The target is a HAD family hydrolase from Rhodobacterales. Its site is a valine-rich strand flanked by helices and loops bearing several acidic residues.

Target sequence: MKFDAVIFDLDGTLIDTEALGWQAGRRAFAEQGIDLEEDLFHQLVGRDKQTGGAIIRARYDDVDMAQIERRWAEIVGELYATDGIPHKPGLLDALAAVDAAGLPKAICTSSQQGEAELKMTATGLHSHFDVVVTVAHVENAKPAPEPYLLAAQQLGVAPGRALAFEDSETGAQAAFAAGLTVVQVPDVIPSSRRFAHFVADDLMAGLKWAGIIG

The binder is a nanobody that starts as: QVQLVETGGGLVQAGGSLRLSCAASGRTVRLQYMAWFRQAPGTEREFVALISWDGRTEYADSVKGRFVISRDNDKNMAYLQMNSLKSEDTAIYYCGATRVLVLKLDSLAKLIPYWGQGTQVTVSS

A model of the two together, with the target as the first chain:
């Protein structure tokens, strides 16, 4: 299996933004005297506001939901600014392996441009990529194929010759619809396997499956 | 696809001024960068100036303080005001654009998918 480029999602794929969400959630709930349980946090990931609120209220009595939502978002922002964002396992080794194979790399993210720039600077990823496709650059966001089609076009490769790494169903669906080969590396939510050619435990395993690493 | 058309080139005396325009048409999504490059005979295309959607600019050292890039996002136009022109500024000037964030200026020429056909600028001594 041969590829001419590798296109990566950012959040949950290269960097562990969910770990900061968990940290921030624990602090927000602790402000109301609640010890947020990790299994409940995992049930909240990817849920809309009403569904998440119902889950929280079913587990914990006396929660001020408006304050939780506000404080959780505020604390996430504070953690980005002070602590940075952790890399996902094997990130730098994976990027080095793609470079050793002589393949161009891009980021394809649902983040706004300013947020993507901040995250890449805070994580040291700025120097590893020439191209970032953000939600500001497309008319139709993920799960539409446009973001991955644009990334492939920008790198000068046919979509069928590009390898995508994604963590989420929404992102995997976008890459699959664009005609890329999709490796899904689930973060918190398990893969449905509907939009992945391979489900890997980490980035290095995906690169091995794709034949980029021996 | 995006089409770019340059206008405003011509013959000008050294020390004079010229204003280039670049009109973009085609897709409705914003152009993250609009840039000017130039190419003299026997040389590679060289970076002159760029401007981002939000107004941030970069210039080649050889033109700093003499050239000013600007854009009108509503009209999808970019402009290059060239002042204090020197014979060394003689070249074909190309407008380039890209929709995406390009993190390294050294890679910009390679990553620009949309180019105009160029406009000649000739600076007489």
């Amino acid at each position: 299996m041969k590829f001419d480029a590798v296109i990566f999602d950012l959040d949950g794929t290269l960097i562990d933004t969910e770990a900061l969400g968990w940290q921030a959630g624990r602090r927000a709930f602790a402000e109301q005297g609640i010890d947020l349980e990790e299994d409940l946090f995992h049930q909240l990931v990817g849920r809309d506001k009403q569904t998440g609120g119902a889950i929280i209220r079913a587990r914990y009595d006396d929660v001020d939901m408006a304050q939780i939502e506000r404080r959780w978002a505020e604390i996430v922002g504070e953690l980005y600014a002070t602590d940075g964002i952790p890399h996902k396992p094997g990130l730098l080794d994976a990027l080095a392996a793609v470079d050793a194979a002589g393949l161009p790399k891009a980021i394809c993210t649902s983040s706004q441009q300013g947020e993507a720039e901040l995250k890449m600077t805070a994580t040291g990823l700025h120097s590893h990529f020439d191209v970032v496709v953000t939600v500001a650059h497309v008319e139709n966001a993920k799960p539409a194929p446009e973001p991955y089609l644009l990334a492939a076009q920008q790198l000068g490769v046919a979509p069928g010759r590009a390898l995508a790494f994604e963590d989420s169903e929404t992102g995997a669906q976008a890459a699959f619809a664009a005609g890329l080969t999709v490796v899904q590396v689930p973060d918190v939510i398990p893969s449905s396997r509907r939009f992945a050619h391979f489900v890997a435990d980490d980035l290095m395993a995906g690169l091995k499956w794709a034949g980029i690493i021996g | 696809q995006v089409q770019l058309v340059e206008t405003g080139g011509g013959l000008v005396q050294a020390g004079g001024s010229l204003r280039l325009s670049c009109a973009a048409s085609g897709r409705t999504v914003r152009l993250q960068y609009m840039a000017w490059f130039r190419q003299a005979p026997g040389t590679e295309r060289e970076f002159v100036a760029l401007i981002s959607w939000d107004g941030r600019t970069e210039y080649a050292d050889s033109v700093k303080g003499r050239f000013v890039i600007s854009r009108d996002n509503d009209k999808n136009m970019a402009y290059l005001q060239m002042n204090s022109l020197k014979s060394e500024d003689t070249a074909i000037y190309y407008c380039g654009a890209t929709r995406v964030l390009v993190l390294k200026l050294d890679s910009l020429a390679k990553l620009i998918p949309y180019w105009g056909q160029g406009t000649q600028v000739t600076v007489s001594s």

Numbering runs sequentially along each chain, without an antibody scheme. All structures and effects on binding are computed predictions, not measurements. Each trial makes swaps in the template, the best design so far.

## Trial 1: Y33N

Does Y33N improve complementarity with the target? No, predicted binding worsens greatly, and the swap is dropped. Y33, in the binder's first binding loop (CDR1), has no stable target contact, yet with asparagine the nanobody cannot be placed reliably. Contacts don't explain this; the ring may support the binder's own loops.

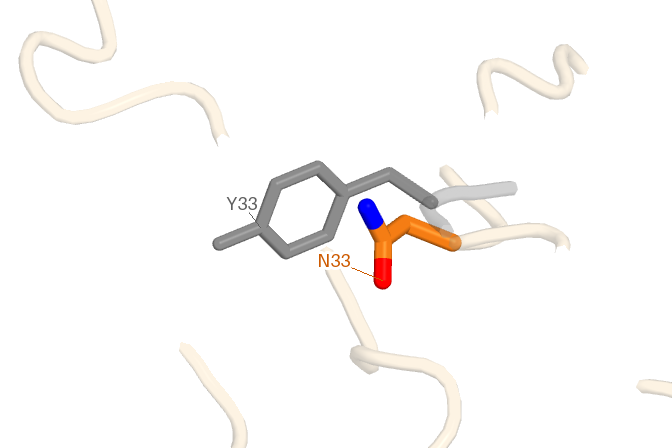
Y33N, with the old side chain gray and the new orange; target residues, blue in other close-ups, are too distant to appear. The close-ups each come from a single predicted structure, whose polar contacts are dashed; the text goes by what most predictions agree on, which may be fewer bonds.

## Trial 2: S52R and R56K

Is the S52R/R56K variant better, worse or the same as the template? It is predicted to be about the same, so the template stays. In CDR2, R52 takes over the salt bridge to target E117 that position 56 gives up, plausibly an even trade.

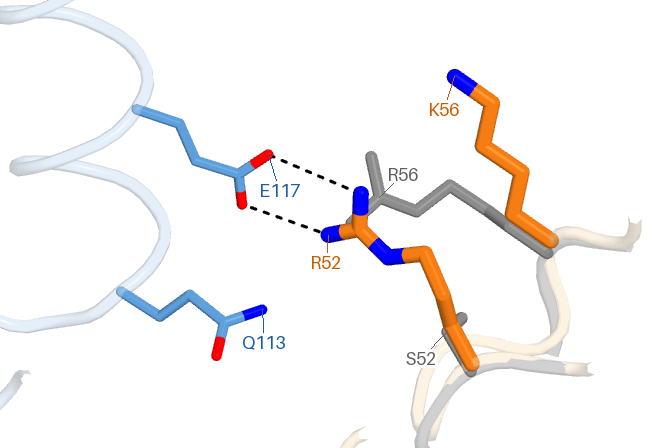
S52R and R56K with target Q113 and E117.

## Trial 3: R30K and V102M

How do R30K and V102M affect this binder? It is expected to underperform the template badly, and neither is kept. R30 in CDR1 hydrogen-bonds to target Q113, while V102 in CDR3 grazes target D130. The variant has no dependable bound model, and the swaps' effects cannot be separated.

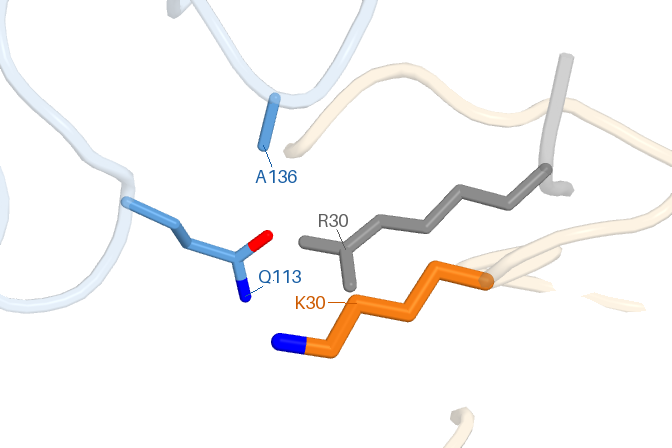
R30K with target Q113 and A136.

## Trial 4: D106E and S107T

Is the D106E/S107T variant a stronger binder? Yes, it is predicted to be stronger and becomes the template. Before and after, CDR3 position 106 has no lasting target contact and 107 only brushes target D130, so the contacts leave the gain unexplained.

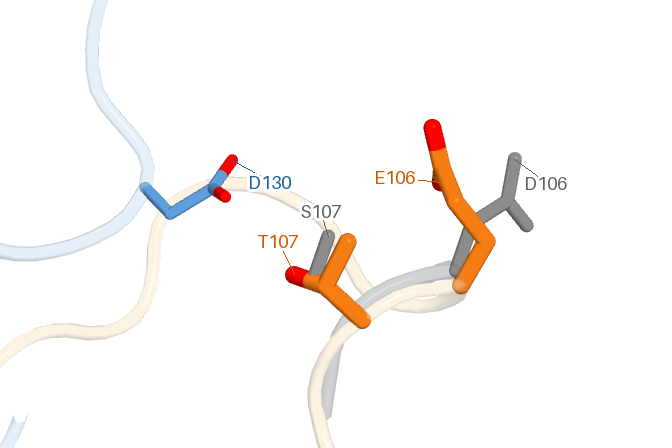
D106E and S107T with target D130.

## Trial 5: L111F

Does L111F compromise binding? No, it strengthens predicted binding and is carried forward. L111 in CDR3 rests on target V131 and has a backbone hydrogen bond to Q154. Phenylalanine loses that bond but covers target D130, V131 and L155, suggesting that a broad ring fills this partly nonpolar patch better.

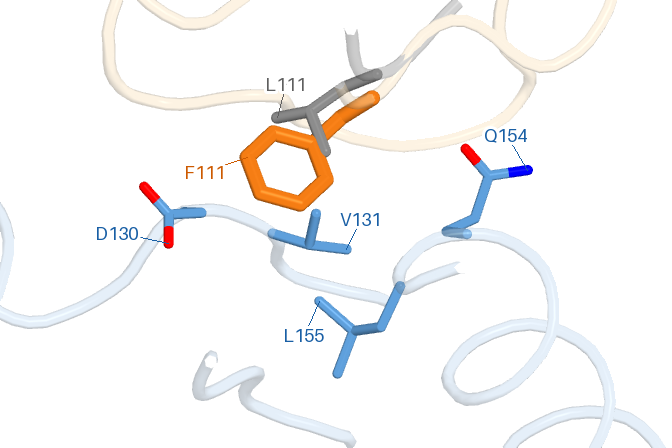
L111F with target D130, V131, Q154 and L155.

## Trial 6: Y33N

Does Y33N improve the fit of the updated template? No, modelled binding is far worse, and tyrosine stays. Binder Y33 still lacks a consistent target contact, and replacing it again leaves the binding mode uncertain, which fits an indirect structural role.

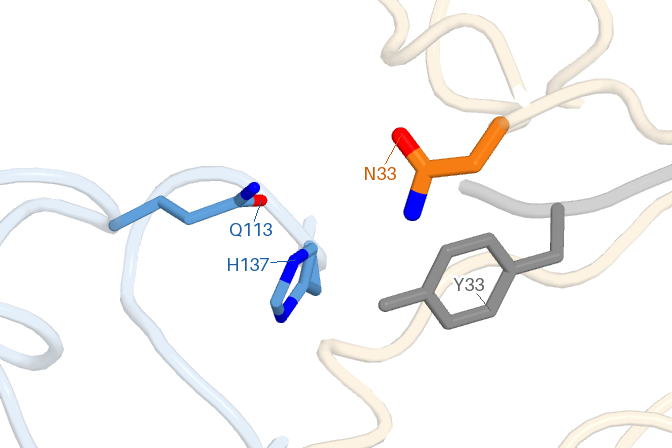
Y33N with target Q113 and H137.

## Trial 7: T98V and P113N

Do T98V and P113N make binding better, worse or the same? The prediction is better, and both join the template. These CDR3 positions trade roles at target Q154: valine gives up T98's hydrogen bond, while asparagine replaces proline's packing with a hydrogen bond. Binder Q32 gains a hydrogen bond to target Q113, as does F111's backbone to Q154, though binder K104 loses its salt bridge to D130. Neither swap can be credited alone.

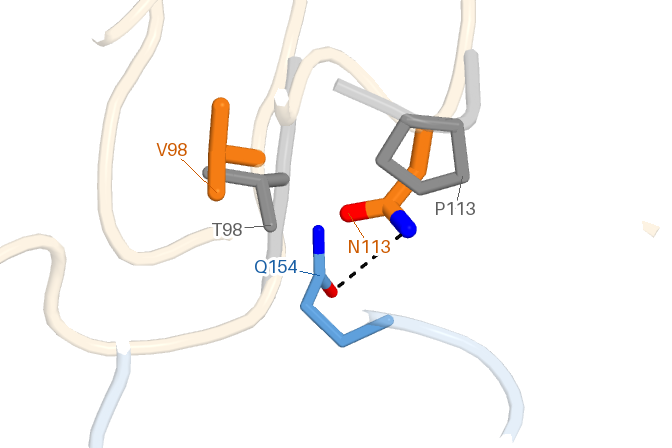
T98V and P113N with target Q154.

## Trial 8: Y33N and S52R

How does the Y33N/S52R variant compare with the template? It is predicted to underperform and is set aside. Neither original residue engages the target steadily, and N33 and R52 only skim target Q113 and E117, respectively. Binder R56 gains a salt bridge to E117, but R30 and Q32 lose hydrogen bonds to target Q113 and H137. Earlier trials make Y33N the likelier cause.

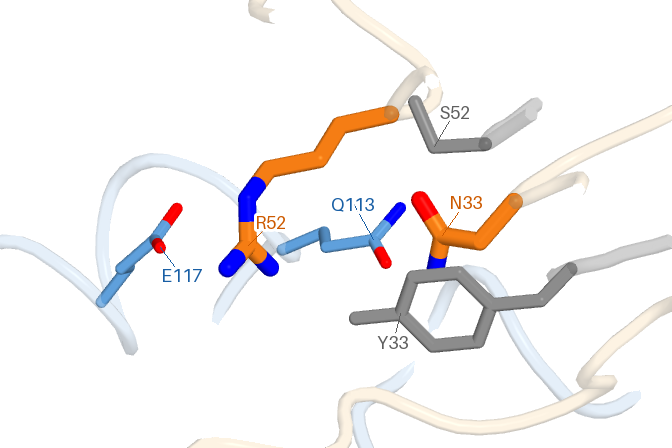
Y33N and S52R with target Q113 and E117.

## Trial 9: Q32T

Is the Q32T variant a stronger binder? No, it is computed to bind about as well, so glutamine stays. Q32 in CDR1 hydrogen-bonds to target Q113 and H137. The shorter threonine reaches only H137, so the other bond seems dispensable.

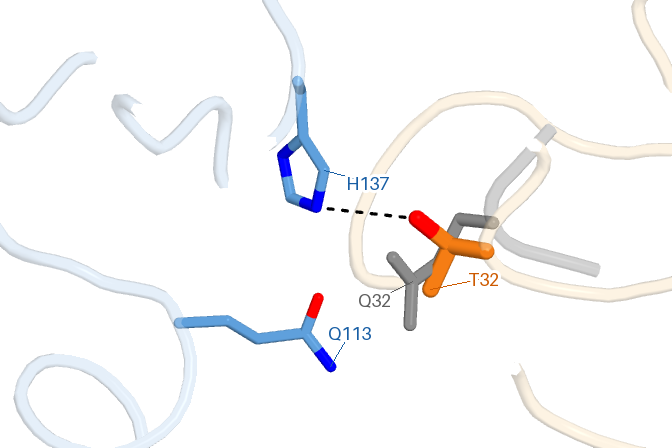
Q32T with target Q113 and H137.

## Trial 10: V102L and N113L

Do V102L and N113L compromise binding? No, predicted binding is about unchanged, and the template stands. Binder L102, like valine, makes only glancing contact with target D130 and V131. Binder L113 trades the hydrogen bond to target Q154 for packing against Q153 and Q154, which may compensate.

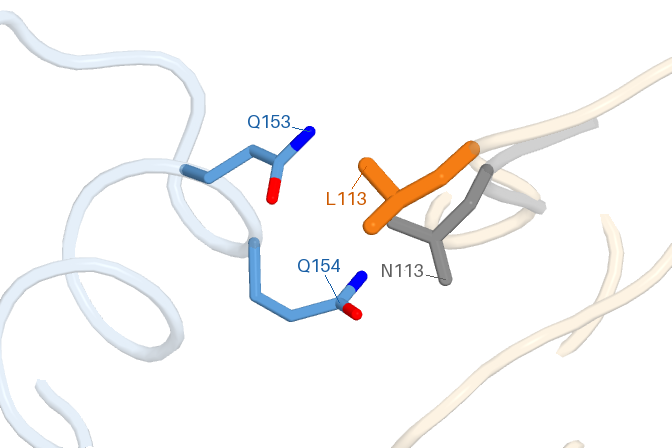
N113L with target Q153 and Q154.

## Trial 11: L103N and F111W

Do L103N and F111W improve complementarity? No, modelled binding stays about level, and neither is adopted. L103 in CDR3 nestles against target H126, F129, D130 and V132. Asparagine packs less, but keeps the backbone pairing with D130 and hydrogen-bonds to the H126 and F129 backbones, perhaps offsetting the loss. Binder W111 retains phenylalanine's contacts and also reaches target L155.

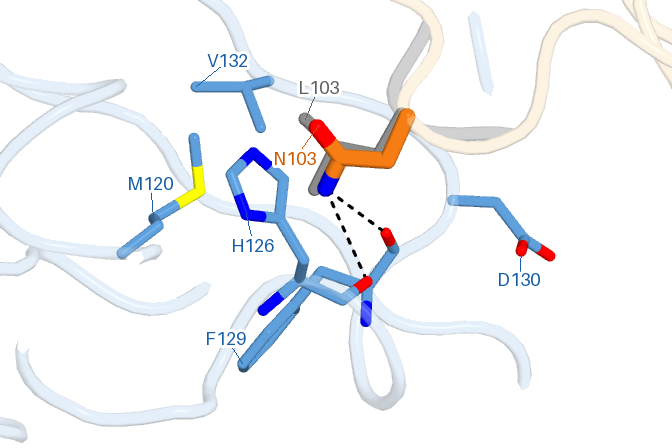
L103N with target H126, F129, D130 and V132.

## Trial 12: L101D and F111Y

Is the L101D/F111Y variant better, worse or the same? It is predicted to be far worse and is discarded. L101 in CDR3 lies against target Q113, E117 and V132. Aspartate keeps the backbone bond to V132 but loses the packing and puts negative charge beside E117. Binder Y111 preserves the ring's contacts and adds a hydrogen bond to target D130, so L101D is the likelier cause.

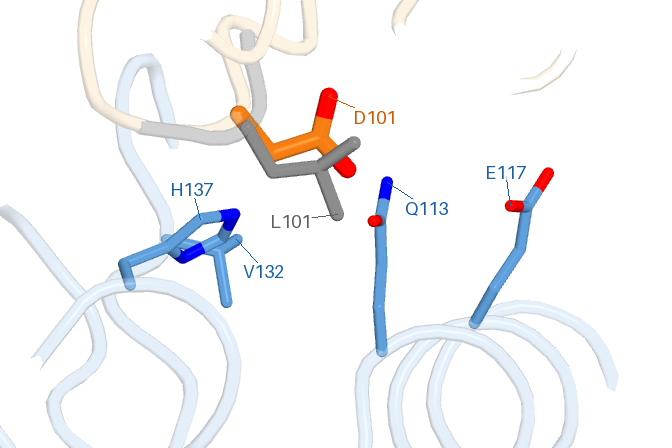
L101D with target Q113, E117 and V132.

## Trial 13: V100N

How does V100N affect the binder? It is expected to fall far below the template, so valine remains. V100 in CDR3 sits among target V131, V133, L150 and Q154. With asparagine, no convincing complex emerges, probably because a polar amide is costly to bury in this largely hydrophobic patch.

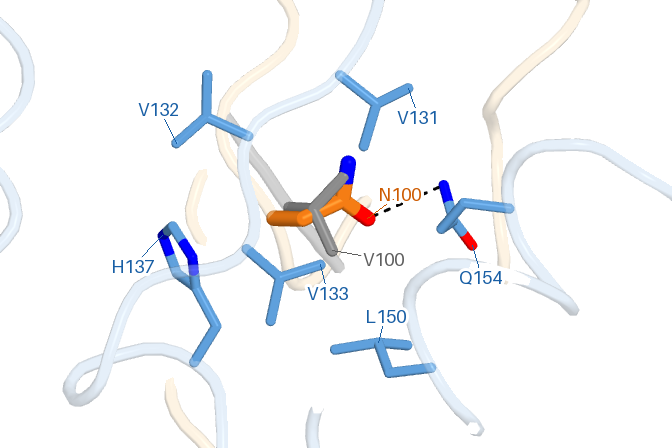
V100N with target V131, V133, L150 and Q154.

## Trial 14: R30I and L103D

Is the R30I/L103D variant a stronger binder? No, it is predicted to be weaker and is not kept. Binder I30 exchanges a hydrogen bond to target Q113 for packing against Q113, A136 and H137. Binder D103 gains hydrogen bonds along target H126 to F129 but loses leucine's contact with V132. Its charge may sit poorly near target D130, and binder D54 also ends up near the like-charged target E117. Neither swap is isolated.

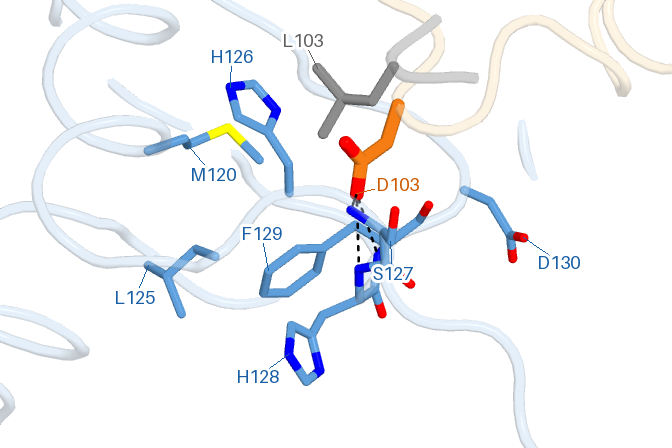
L103D with target H126, S127, H128, F129 and D130.

## Trial 15: L101R and L103A

Do L101R and L103A compromise binding? Yes, predicted binding suffers severely, and the template is retained. Both leucines press against target V132 and nearby residues, and without them the nanobody has no reliable placement. Arginine could in principle pair with target E117, but lost hydrophobic packing may matter more.

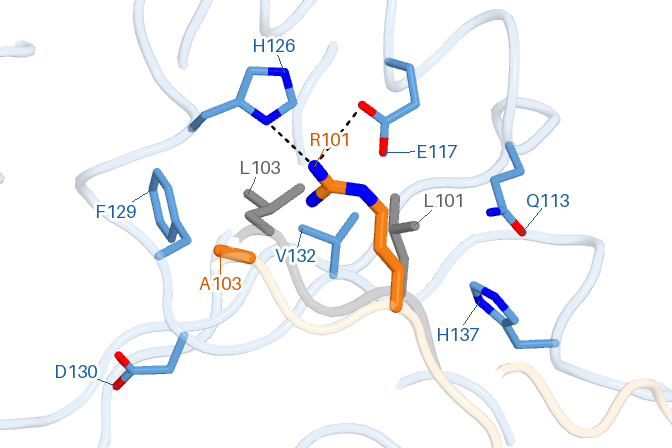
L101R and L103A with target E117, H126, F129 and V132.

## Trial 16: V102D

Does V102D improve the fit to the target? No, computed binding worsens sharply, and the swap is dropped. Binder V102 only brushes target D130 and V131, yet aspartate leaves no trustworthy bound model. Repulsion from D130, or disturbed backbone pairing on either side, could be responsible.

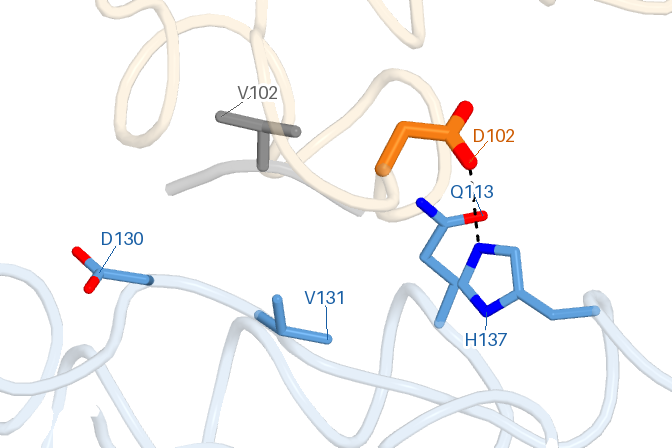
V102D with target D130 and V131.

## The resulting design

The best design comes from trial 7 and carries T98V, D106E, S107T, L111F and P113N. It is predicted to bind far better than the start, with a confidently modelled interface.

Final sequence: QVQLVETGGGLVQAGGSLRLSCAASGRTVRLQYMAWFRQAPGTEREFVALISWDGRTEYADSVKGRFVISRDNDKNMAYLQMNSLKSEDTAIYYCGAVRVLVLKLETLAKFINYWGQGTQVTVSS

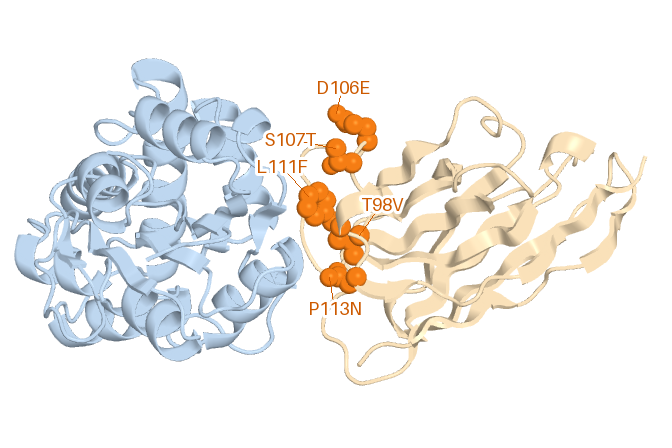
The final complex, with the target pale blue, the binder pale orange and side chains that differ from the start as orange spheres.

## What this target wants

The predictions favor a CDR3 that lies along the target's strand, with binder positions 101 and 103 pairing backbone to backbone with target V132 and D130. They favor hydrophobic side chains at binder 100 and 101, valine or leucine at 102, and an aromatic ring at 111. Position 103 accepts leucine or, at least alongside W111, neutral asparagine. Around this core, binder R99 pairs with target E146 and R30 bonds to target Q113, while binder 32 and 113 tolerate some change.

The predictions argue against asparagine at binder 33 or 100 and aspartate at 102. Paired swaps also caution, less directly, against charge at 101, aspartate or alanine at 103, methionine at 102 and replacing R30.